# Substitutions in an antibody Fv against peptidylprolyl isomerase

The target, peptidylprolyl isomerase: MRESKRSNQSEEKNQERVELRNPRKSSSNQGQRGRTFPKKGQTCVVHYTGMLQNGKKFDSSRDRNKPFKFRIGKQEVIKGFEEGAAQMSLGQRAKLTCTPDVAYGATGHPGVIPPNATLIFDVELLNLE

The starting heavy (HC) and light (LC) chains, each numbered sequentially: VH: QVQLQESGPGLVKPSETLSLTCTVSGFPLSKHPLHWVRQAPGKGLEWLGVILLPNLKFYNTPFTSRLTISVDTSKNQFSLKLSSVTAADTAVYYCARLSGSYLDHWGQGTLVTVSS VL: EIVLTQSPDFQSVTPKEKVTITCRASQSVSSKLHWYQQKPDQSPKLLIKHASTLVSGIPSRFSGSGSGTDFTLTINSLEAEDAATYYCQQGLSKYLTFGQGTKLEIK

Predicted complex (target, then binder):
């Protein structure tokens, strides 16, 4: 584990812990534009790919060929993933850039997430249940 | 203050599913993933697995077909299910908190006996 | 899989003597090797992290050394309360592994 001069939130501006970028507006035939958002307690059905900032993939529901489900607002996923998903509309595909303080922090995880890693999740909100 | 407590049935019949819960408080689960570790009577420690949020699971290889680890963060509960148990699954089961690369807090353990 | 092999499996030791327990990893784990003490009927307790860093509250008679593949736990002047089983654990891999354990008894 490497200690830099950085705490788990010092690199961010004082409030930007998750950056949502839409790499491409969904043009799928779902017909739903950006109006329906997850409500607390709803189940989000997503495909996601998790990457380190250098593009190295560490997890993907697409590789498993099985959508991932979680309840929004129930802390079933890391904080950055949840905060970013809450800002997505049904049918949207977006990149969530999660700074360490809303991801795995200074600790990371052995063999998977380096210390102080910013994570990028390519997330598609397929359905709300 | 960090608290971890395992709970579940003390006795499970062969071929059934062993189900355990670890109730936790005092730390965020996203920063400190929980691990299951077991210890058969008179034997060493055997790592079972971990779940990283959102849903990344790693299981010790012999258990990949029988083990399910899950989390319910609204209840601060970390769960283990082990299907098709035999007497070889008799052990004390621990939940333990990962910090960095080491397990810094352990529950008291709960003995599960697999017997007819 | 990273296999950790401890030596010895068992040792009977006189109080006040120096005890050395080794842990050999099947591949380098850098300094991500940690030591635990387990007294009878108790949960394991972390003693040493990162090969050599003594955990707060652990007596200074315990020390650790090594990196890569070869690691040592030393108890300098054994006390009766140190009768326990000691385990090494690597945290380099996402698949954690433990050594088979070293049981110390006091004679």
């Amino acid at each position: 584990m490497r200690e830099s001069k950085r705490s788990n939130q010092s690199e961010e501006k004082n409030q930007e812990r998750v950056e949502l970028r839409n790499p491409r507006k969904s043009s799928s035939n779902q017909g739903q534009r950006g109006r329906t958002f997850p409500k607390k307690g709803q189940t989000c059905v997503v495909h996601y790919t998790g990457m380190l900032q250098n593009g190295k993939k560490f997890d993907s529901s697409r590789d498993r060929n099985k959508p991932f489900k979680f309840r929004i607002g129930k802390q079933e996923v890391i904080k950055g993933f949840e905060e970013g998903a809450a800002q997505m509309s049904l049918g949207q595909r977006a990149k969530l850039t999660c700074t360490p303080d809303v991801a795995y922090g200074a600790t990371g995880h052995p063999g998977v997430i380096p210390p102080n890693a910013t994570l990028i999740f390519d997330v598609e909100l397929l359905n709300l249940e | 203050q960090v608290q971890l407590q395992e709970s579940g049935p003390g006795l499970v019949k062969p071929s059934e599913t062993l189900s355990l819960t670890c109730t936790v408080s005092g730390f965020p689960l996203s920063k400190h993933p929980l691990h299951w570790v077991r210890q058969a009577p008179g034997k060493g420690l055997e790592w079972l697995g971990v779940i990283l949020l959102p849903n990344l699971k790693f299981y010790n290889t012999p258990f990949t077909s029988r083990l399910t680890i899950s989390v319910d963060t609204s209840k601060n509960q970390f769960s283990l299910k082990l299907s098709s148990v035999t007497a070889a699954d008799t052990a004390v089961y621990y939940c333990a908190r990962l910090s960095g690369s080491y397990l810094d807090h352990w529950g008291q353990g709960t003995l599960v006996t697999v017997s007819s | 899989e990273i296999v950790l092999t401890q030596s010895p499996d068992f040792q009977s030791v006189t109080p006040k003597e120096k005890v050395t327990i080794t842990c050999r990893a099947s591949q380098s784990v850098s300094s991500k090797l940690h030591w635990y003490q387990q007294k009878p009927d108790q949960s394991p307790k972390l003693l040493i992290k990162h090969a050599s860093t003594l955990v707060s509250g652990i007596p200074s008679r315990f020390s650790g050394s090594g990196s890569g593949t070869d690691f040592t736990l030393t108890i300098n002047s054994l006390e009766a309360e140190d009768a326990a089983t000691y385990y090494c654990q690597q945290g380099l891999s996402k698949y954690l592994t433990f050594g088979q354990g070293t049981k110390l008894e006091i004679k």

All structures and binding effects described here were predicted by computation, and none was measured in the laboratory.

## Mutant 1: HC Leu52 to Tyr

As a result of changing HC Leu52 to Tyr, predicted affinity toward the target fell. The leucine, in CDR-H2, had rested against target His109, whereas the tyrosine mutant could not be placed reliably. The larger ring may have been too much for that space. Leucine was retained.

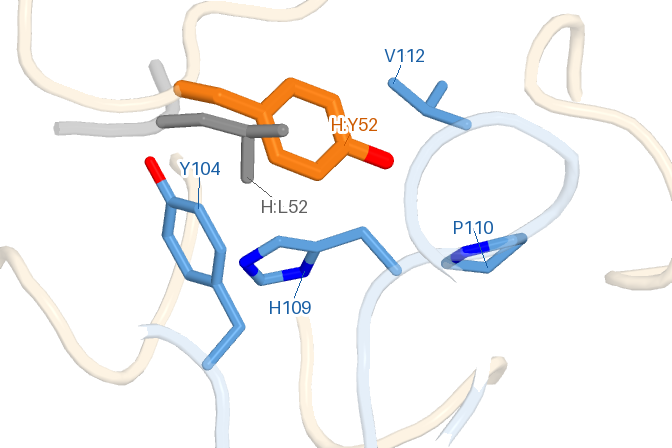
HC Leu52 (gray) to Tyr (orange), with target Tyr104, His109, Pro110 and Val112 in blue. The close-ups each come from a single predicted structure, whose polar contacts are dashed; some don't hold up in repeat predictions, and the text doesn't count them.

## Mutant 2: HC Leu56 to Thr

After the substitution of HC Leu56 to Thr, the computed affinity was about the same. The CDR-H2 leucine lay against target Asp59, and threonine kept that contact while adding a hydrogen bond to it. The bond may only have offset the loss of nonpolar surface. The parent sequence stayed as it was.

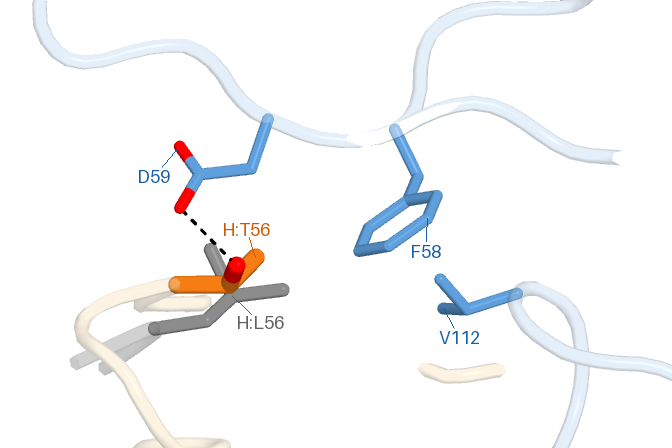
HC Leu56 to Thr, with target Phe58, Asp59 and Val112.

## Mutant 3: HC Ser99 to Glu and LC Gly91 to Glu

When HC Ser99 to Glu and LC Gly91 to Glu were introduced into the parent sequence, predicted binding declined. The CDR-H3 serine had grazed target Thr107, and the CDR-L3 glycine target Pro110. The mutant gave no dependable structure. Long, charged side chains probably suited this uncharged loop poorly, though neither could be blamed individually. Both were dropped.

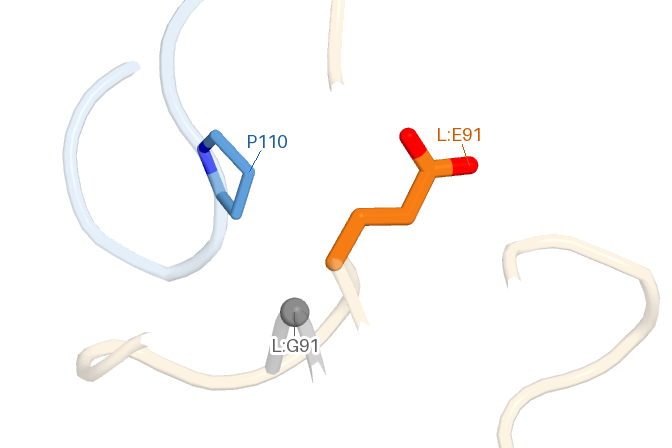
LC Gly91 to Glu, with target Pro110.

## Mutant 4: HC Lys31 to Tyr

The model indicated that HC Lys31 to Tyr left the interface about as strong as before. The CDR-H1 lysine had no persistent partner, and tyrosine only brushed target Lys79 and Ala103, apparently too lightly to matter. It was not carried forward.

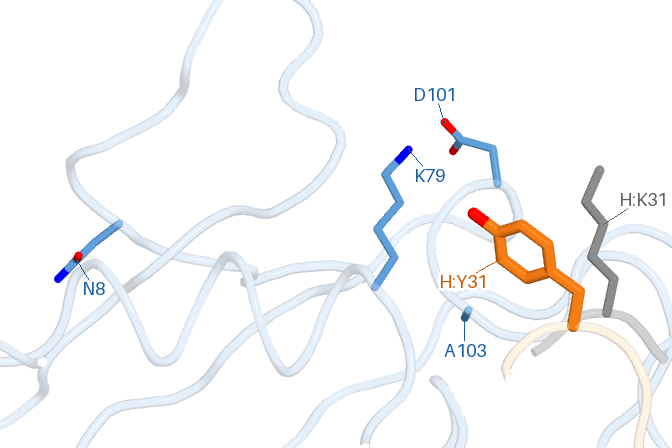
HC Lys31 to Tyr, with target Lys79, Asp101 and Ala103.

## Mutant 5: HC Pro33 to His and HC Asn55 to Leu

With HC Pro33 to His and HC Asn55 to Leu, predicted affinity was essentially neither gained nor lost. In CDR-H1, position 33 exchanged target His109 for Tyr104, while in CDR-H2 the leucine met target Phe68 as asparagine had. Target His109 picked up contact with HC Phe58 and a hydrogen bond from the backbone of LC Lys94. This looked like an even trade, and neither substitution was kept.

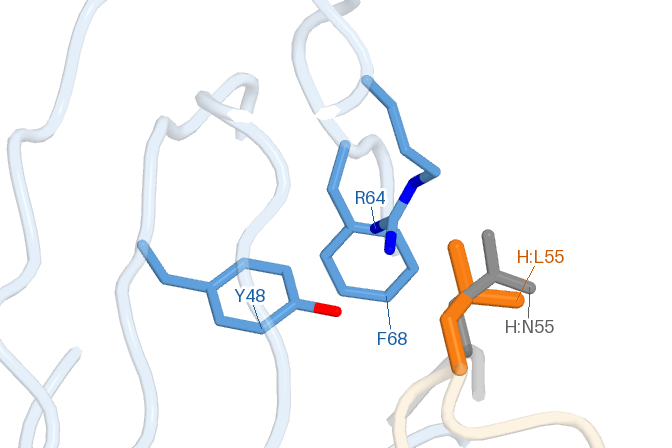
HC Asn55 to Leu, with target Tyr48, Arg64 and Phe68.

## Mutant 6: HC Leu53 to Asp and HC Ser101 to Lys

After HC Leu53 to Asp and HC Ser101 to Lys, the expected affinity was far lower. HC Leu53, in CDR-H2, had nestled against target Glu76 and Val77, its backbone hydrogen-bonded to target Tyr104. The CDR-H3 serine had merely skimmed target Pro110. No reliable complex emerged for the mutant. A carboxylate beside a valine and a glutamate was a plausible cause, although the lysine may have contributed. Both were discarded.

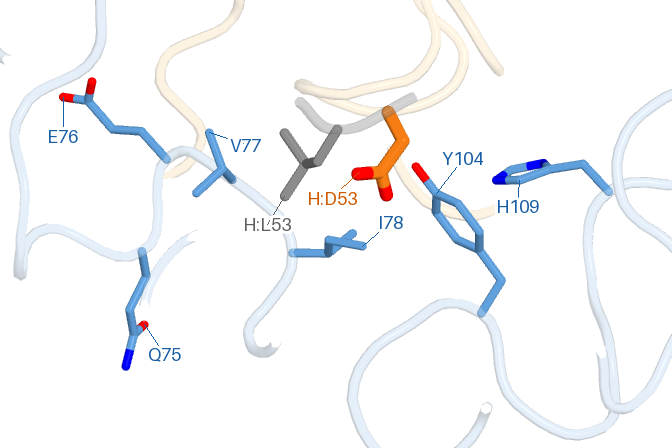
HC Leu53 to Asp, with target Glu76, Val77, Ile78 and Tyr104.

## Mutant 7: HC Leu53 to Val and LC Leu92 to Ile

When HC Leu53 to Val and LC Leu92 to Ile entered the parent sequence, modelled binding held roughly steady. Valine lost target Glu76 but preserved the contact with target Val77 and the backbone bond to target Tyr104, suggesting that a smaller aliphatic residue sufficed. In CDR-L3, isoleucine replaced a main-chain hydrogen bond to target Gly111 with glancing contacts at Pro110 and Gly111.

Elsewhere, HC Thr73 gained a hydrogen bond to target Glu76, HC Asp72 lost its salt bridge with target Arg71, and HC Leu98 came away from target Pro110. The pair was not adopted.

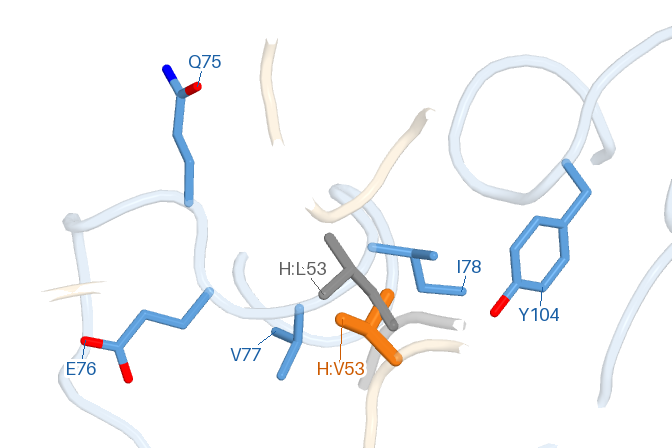
HC Leu53 to Val, with target Glu76, Val77, Ile78 and Tyr104.

## Mutant 8: HC Asn55 to Pro

According to the model, HC Asn55 to Pro left the strength of the interface largely unchanged. Asparagine had leaned on target Phe68. Proline also reached target Tyr48, Phe81 and Phe121, with a backbone hydrogen bond to Tyr48. Next door, HC Pro54 left target Tyr48 but gained contact with Glu76 and a main-chain bond with Ile78, which HC Leu53 now touched too. The richer contacts did not explain the flat result, and asparagine stayed.

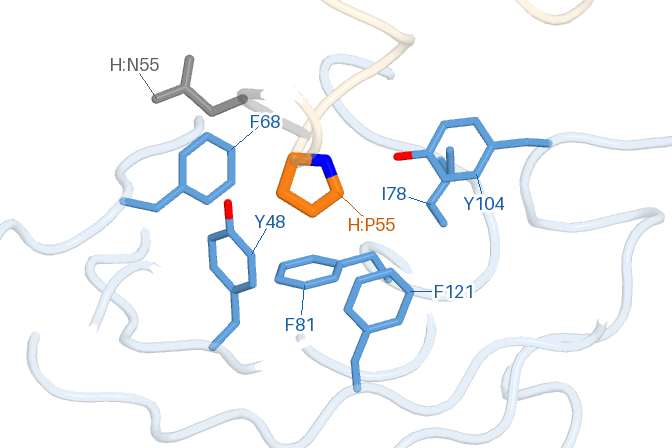
HC Asn55 to Pro, with target Tyr48, Phe68, Phe81 and Phe121.

## Mutant 9: HC Leu52 to Lys and HC Gly100 to Ser

As a result of HC Leu52 to Lys and HC Gly100 to Ser, predicted affinity dropped sharply. The leucine had contacted target His109, and the CDR-H3 glycine had lightly touched target Thr107 and Pro110. The mutant's placement was too uncertain to interpret. Together with mutant 1, this suggested that position 52 preferred a moderately sized aliphatic residue, though losing the glycine could also have hurt. Neither change was retained.

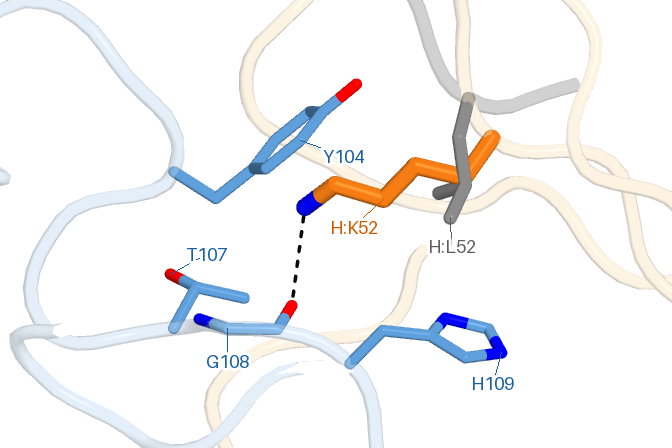
HC Leu52 to Lys, with target Tyr104, Thr107, Gly108 and His109.

## Mutant 10: HC Ser30 to Thr and HC Lys31 to Gln

After HC Ser30 to Thr and HC Lys31 to Gln, both in CDR-H1, the computed affinity was higher. Threonine kept serine's contact with target Ile78, and glutamine, unlike the unengaged lysine, hydrogen-bonded to the backbone of target Asp101. Farther off, HC Leu98 met target Thr107, while HC Phe58 and the LC Lys94 backbone engaged target His109.

The amide may have helped seat the loop, but neither substitution was tested alone. This mutant became the parent sequence.

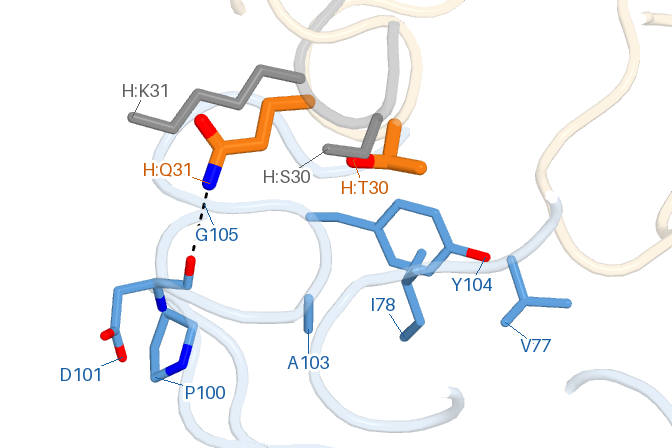
HC Ser30 to Thr and HC Lys31 to Gln, with target Ile78, Asp101 and Tyr104.

## Mutant 11: HC Pro54 to Met and LC Ser93 to Asn

When HC Pro54 to Met and LC Ser93 to Asn were introduced into the new parent sequence, predicted binding declined. The CDR-H2 proline had sat among target Tyr48, Phe68, Val77 and Phe81. Methionine kept these, adding target Phe121 and a backbone hydrogen bond to Tyr48. In CDR-L3, serine had grazed target Pro110, and asparagine grazed Gly111 as well.

Meanwhile, HC Gln31 and HC Thr73 lost their bonds to the target backbone at Asp101 and Glu76, respectively, and HC Leu56 parted from target Phe58. This mutant alone could not show which substitution was costly, and it was set aside.

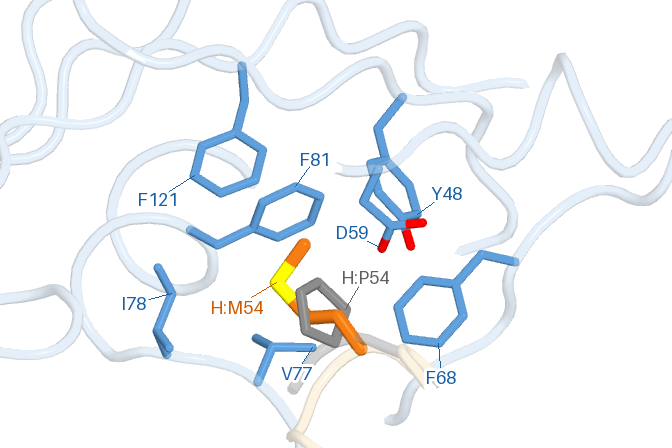
HC Pro54 to Met, with target Tyr48, Phe68, Val77, Phe81 and Phe121.

## Mutant 12: HC Pro28 to Ser

In the model, HC Pro28 to Ser left the interface essentially intact. Neither residue made lasting contact from this CDR-H1 position, which probably explained the indifference. HC Thr73 lost its bond to the target Glu76 backbone at no evident cost. Proline remained.

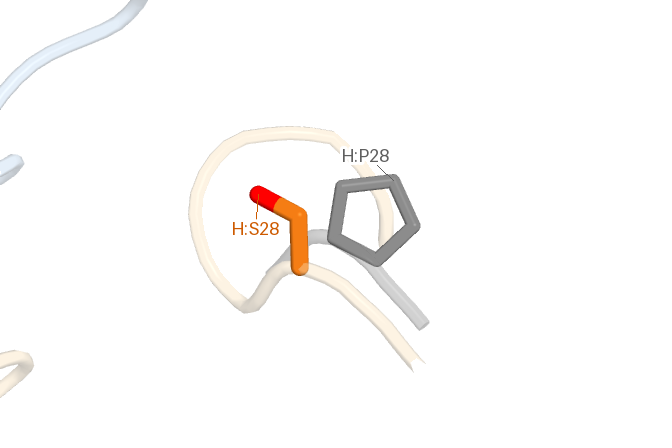
HC Pro28 to Ser, with no target residue near enough to draw.

## Mutant 13: HC Pro54 to Met

As a result of HC Pro54 to Met alone, predicted affinity was gained. Methionine kept target Tyr48, Val77 and Phe81, gave up Phe68, and formed a backbone hydrogen bond to Tyr48. A flexible nonpolar side chain may have fitted this aromatic pocket better, and replacing proline also freed a backbone NH.

The peripheral losses seen in mutant 11 all recurred, so they could not explain that decline. The comparison pointed instead to LC Ser93 to Asn, for reasons its faint contacts did not reveal. HC Met54 joined the parent sequence.

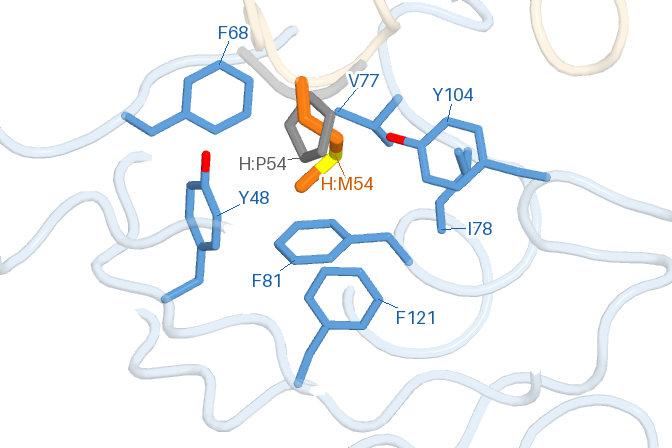
HC Pro54 to Met, with target Tyr48, Phe68, Val77, Ile78 and Phe81.

## Mutant 14: HC Gln31 to Met and LC Leu92 to Tyr

The model predicted that HC Gln31 to Met and LC Leu92 to Tyr together strengthened the interface. In the parent sequence, the glutamine's backbone had been hydrogen-bonded to target Thr107, whereas methionine lay against target Asp101. Tyrosine gave up leucine's main-chain bond with target Gly111 and only skirted Pro110 and Gly111. HC Leu56 regained target Phe58. Better packing may have outweighed the lost bonds, but the credit could not be divided. Both were kept.

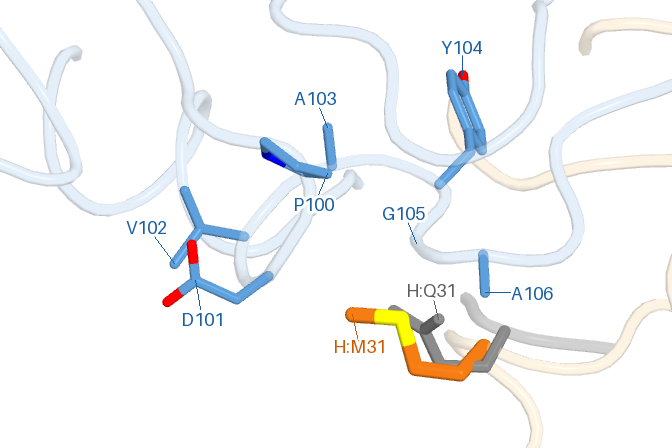
HC Gln31 to Met, with target Pro100, Asp101, Ala103 and Tyr104.

## The final design and what the target favored

Mutant 14 was the best design, with predicted binding far better than at the start. It carried HC Ser30 to Thr, HC Lys31 to Met, HC Pro54 to Met and LC Leu92 to Tyr.

Its sequence: VH: QVQLQESGPGLVKPSETLSLTCTVSGFPLTMHPLHWVRQAPGKGLEWLGVILLMNLKFYNTPFTSRLTISVDTSKNQFSLKLSSVTAADTAVYYCARLSGSYLDHWGQGTLVTVSS VL: EIVLTQSPDFQSVTPKEKVTITCRASQSVSSKLHWYQQKPDQSPKLLIKHASTLVSGIPSRFSGSGSGTDFTLTINSLEAEDAATYYCQQGYSKYLTFGQGTKLEIK

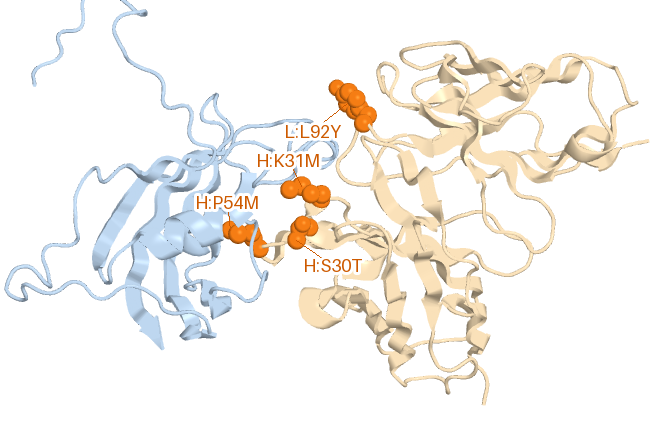
The final complex, with the target pale blue, the binder pale orange and side chains that differ from the start as orange spheres.

The predictions favored a largely nonpolar CDR-H2 at the center of the interface. HC position 54 did better with methionine than proline, ending among target Tyr48, Val77, Ile78 and Phe81. HC position 53 accepted leucine or valine against target Val77, with its backbone bonded to Tyr104, and HC position 52 did best with leucine beside target Tyr104 and His109. HC positions 55 and 56 were more permissive.

Around this center, HC Pro33, HC Phe58, HC Leu98 and LC Lys94 held the target loop from Thr107 to Val112, while framework HC Thr73 hydrogen-bonded to the backbone of target Lys74 and Gln75. Near target Asp101, the favored designs carried a long, flexible, uncharged residue at HC position 31, though it always arrived with another substitution.

The predictions argued against tyrosine at HC position 52 and, at least alongside HC Met54, asparagine at LC position 93. They also disfavored every mutant that put new charge at HC positions 52, 53, 99 or 101 or LC position 91, although these were tested only in double mutants. Extra contacts alone did not guarantee a predicted gain, and the changes that were favored used uncharged side chains and preserved the nonpolar center.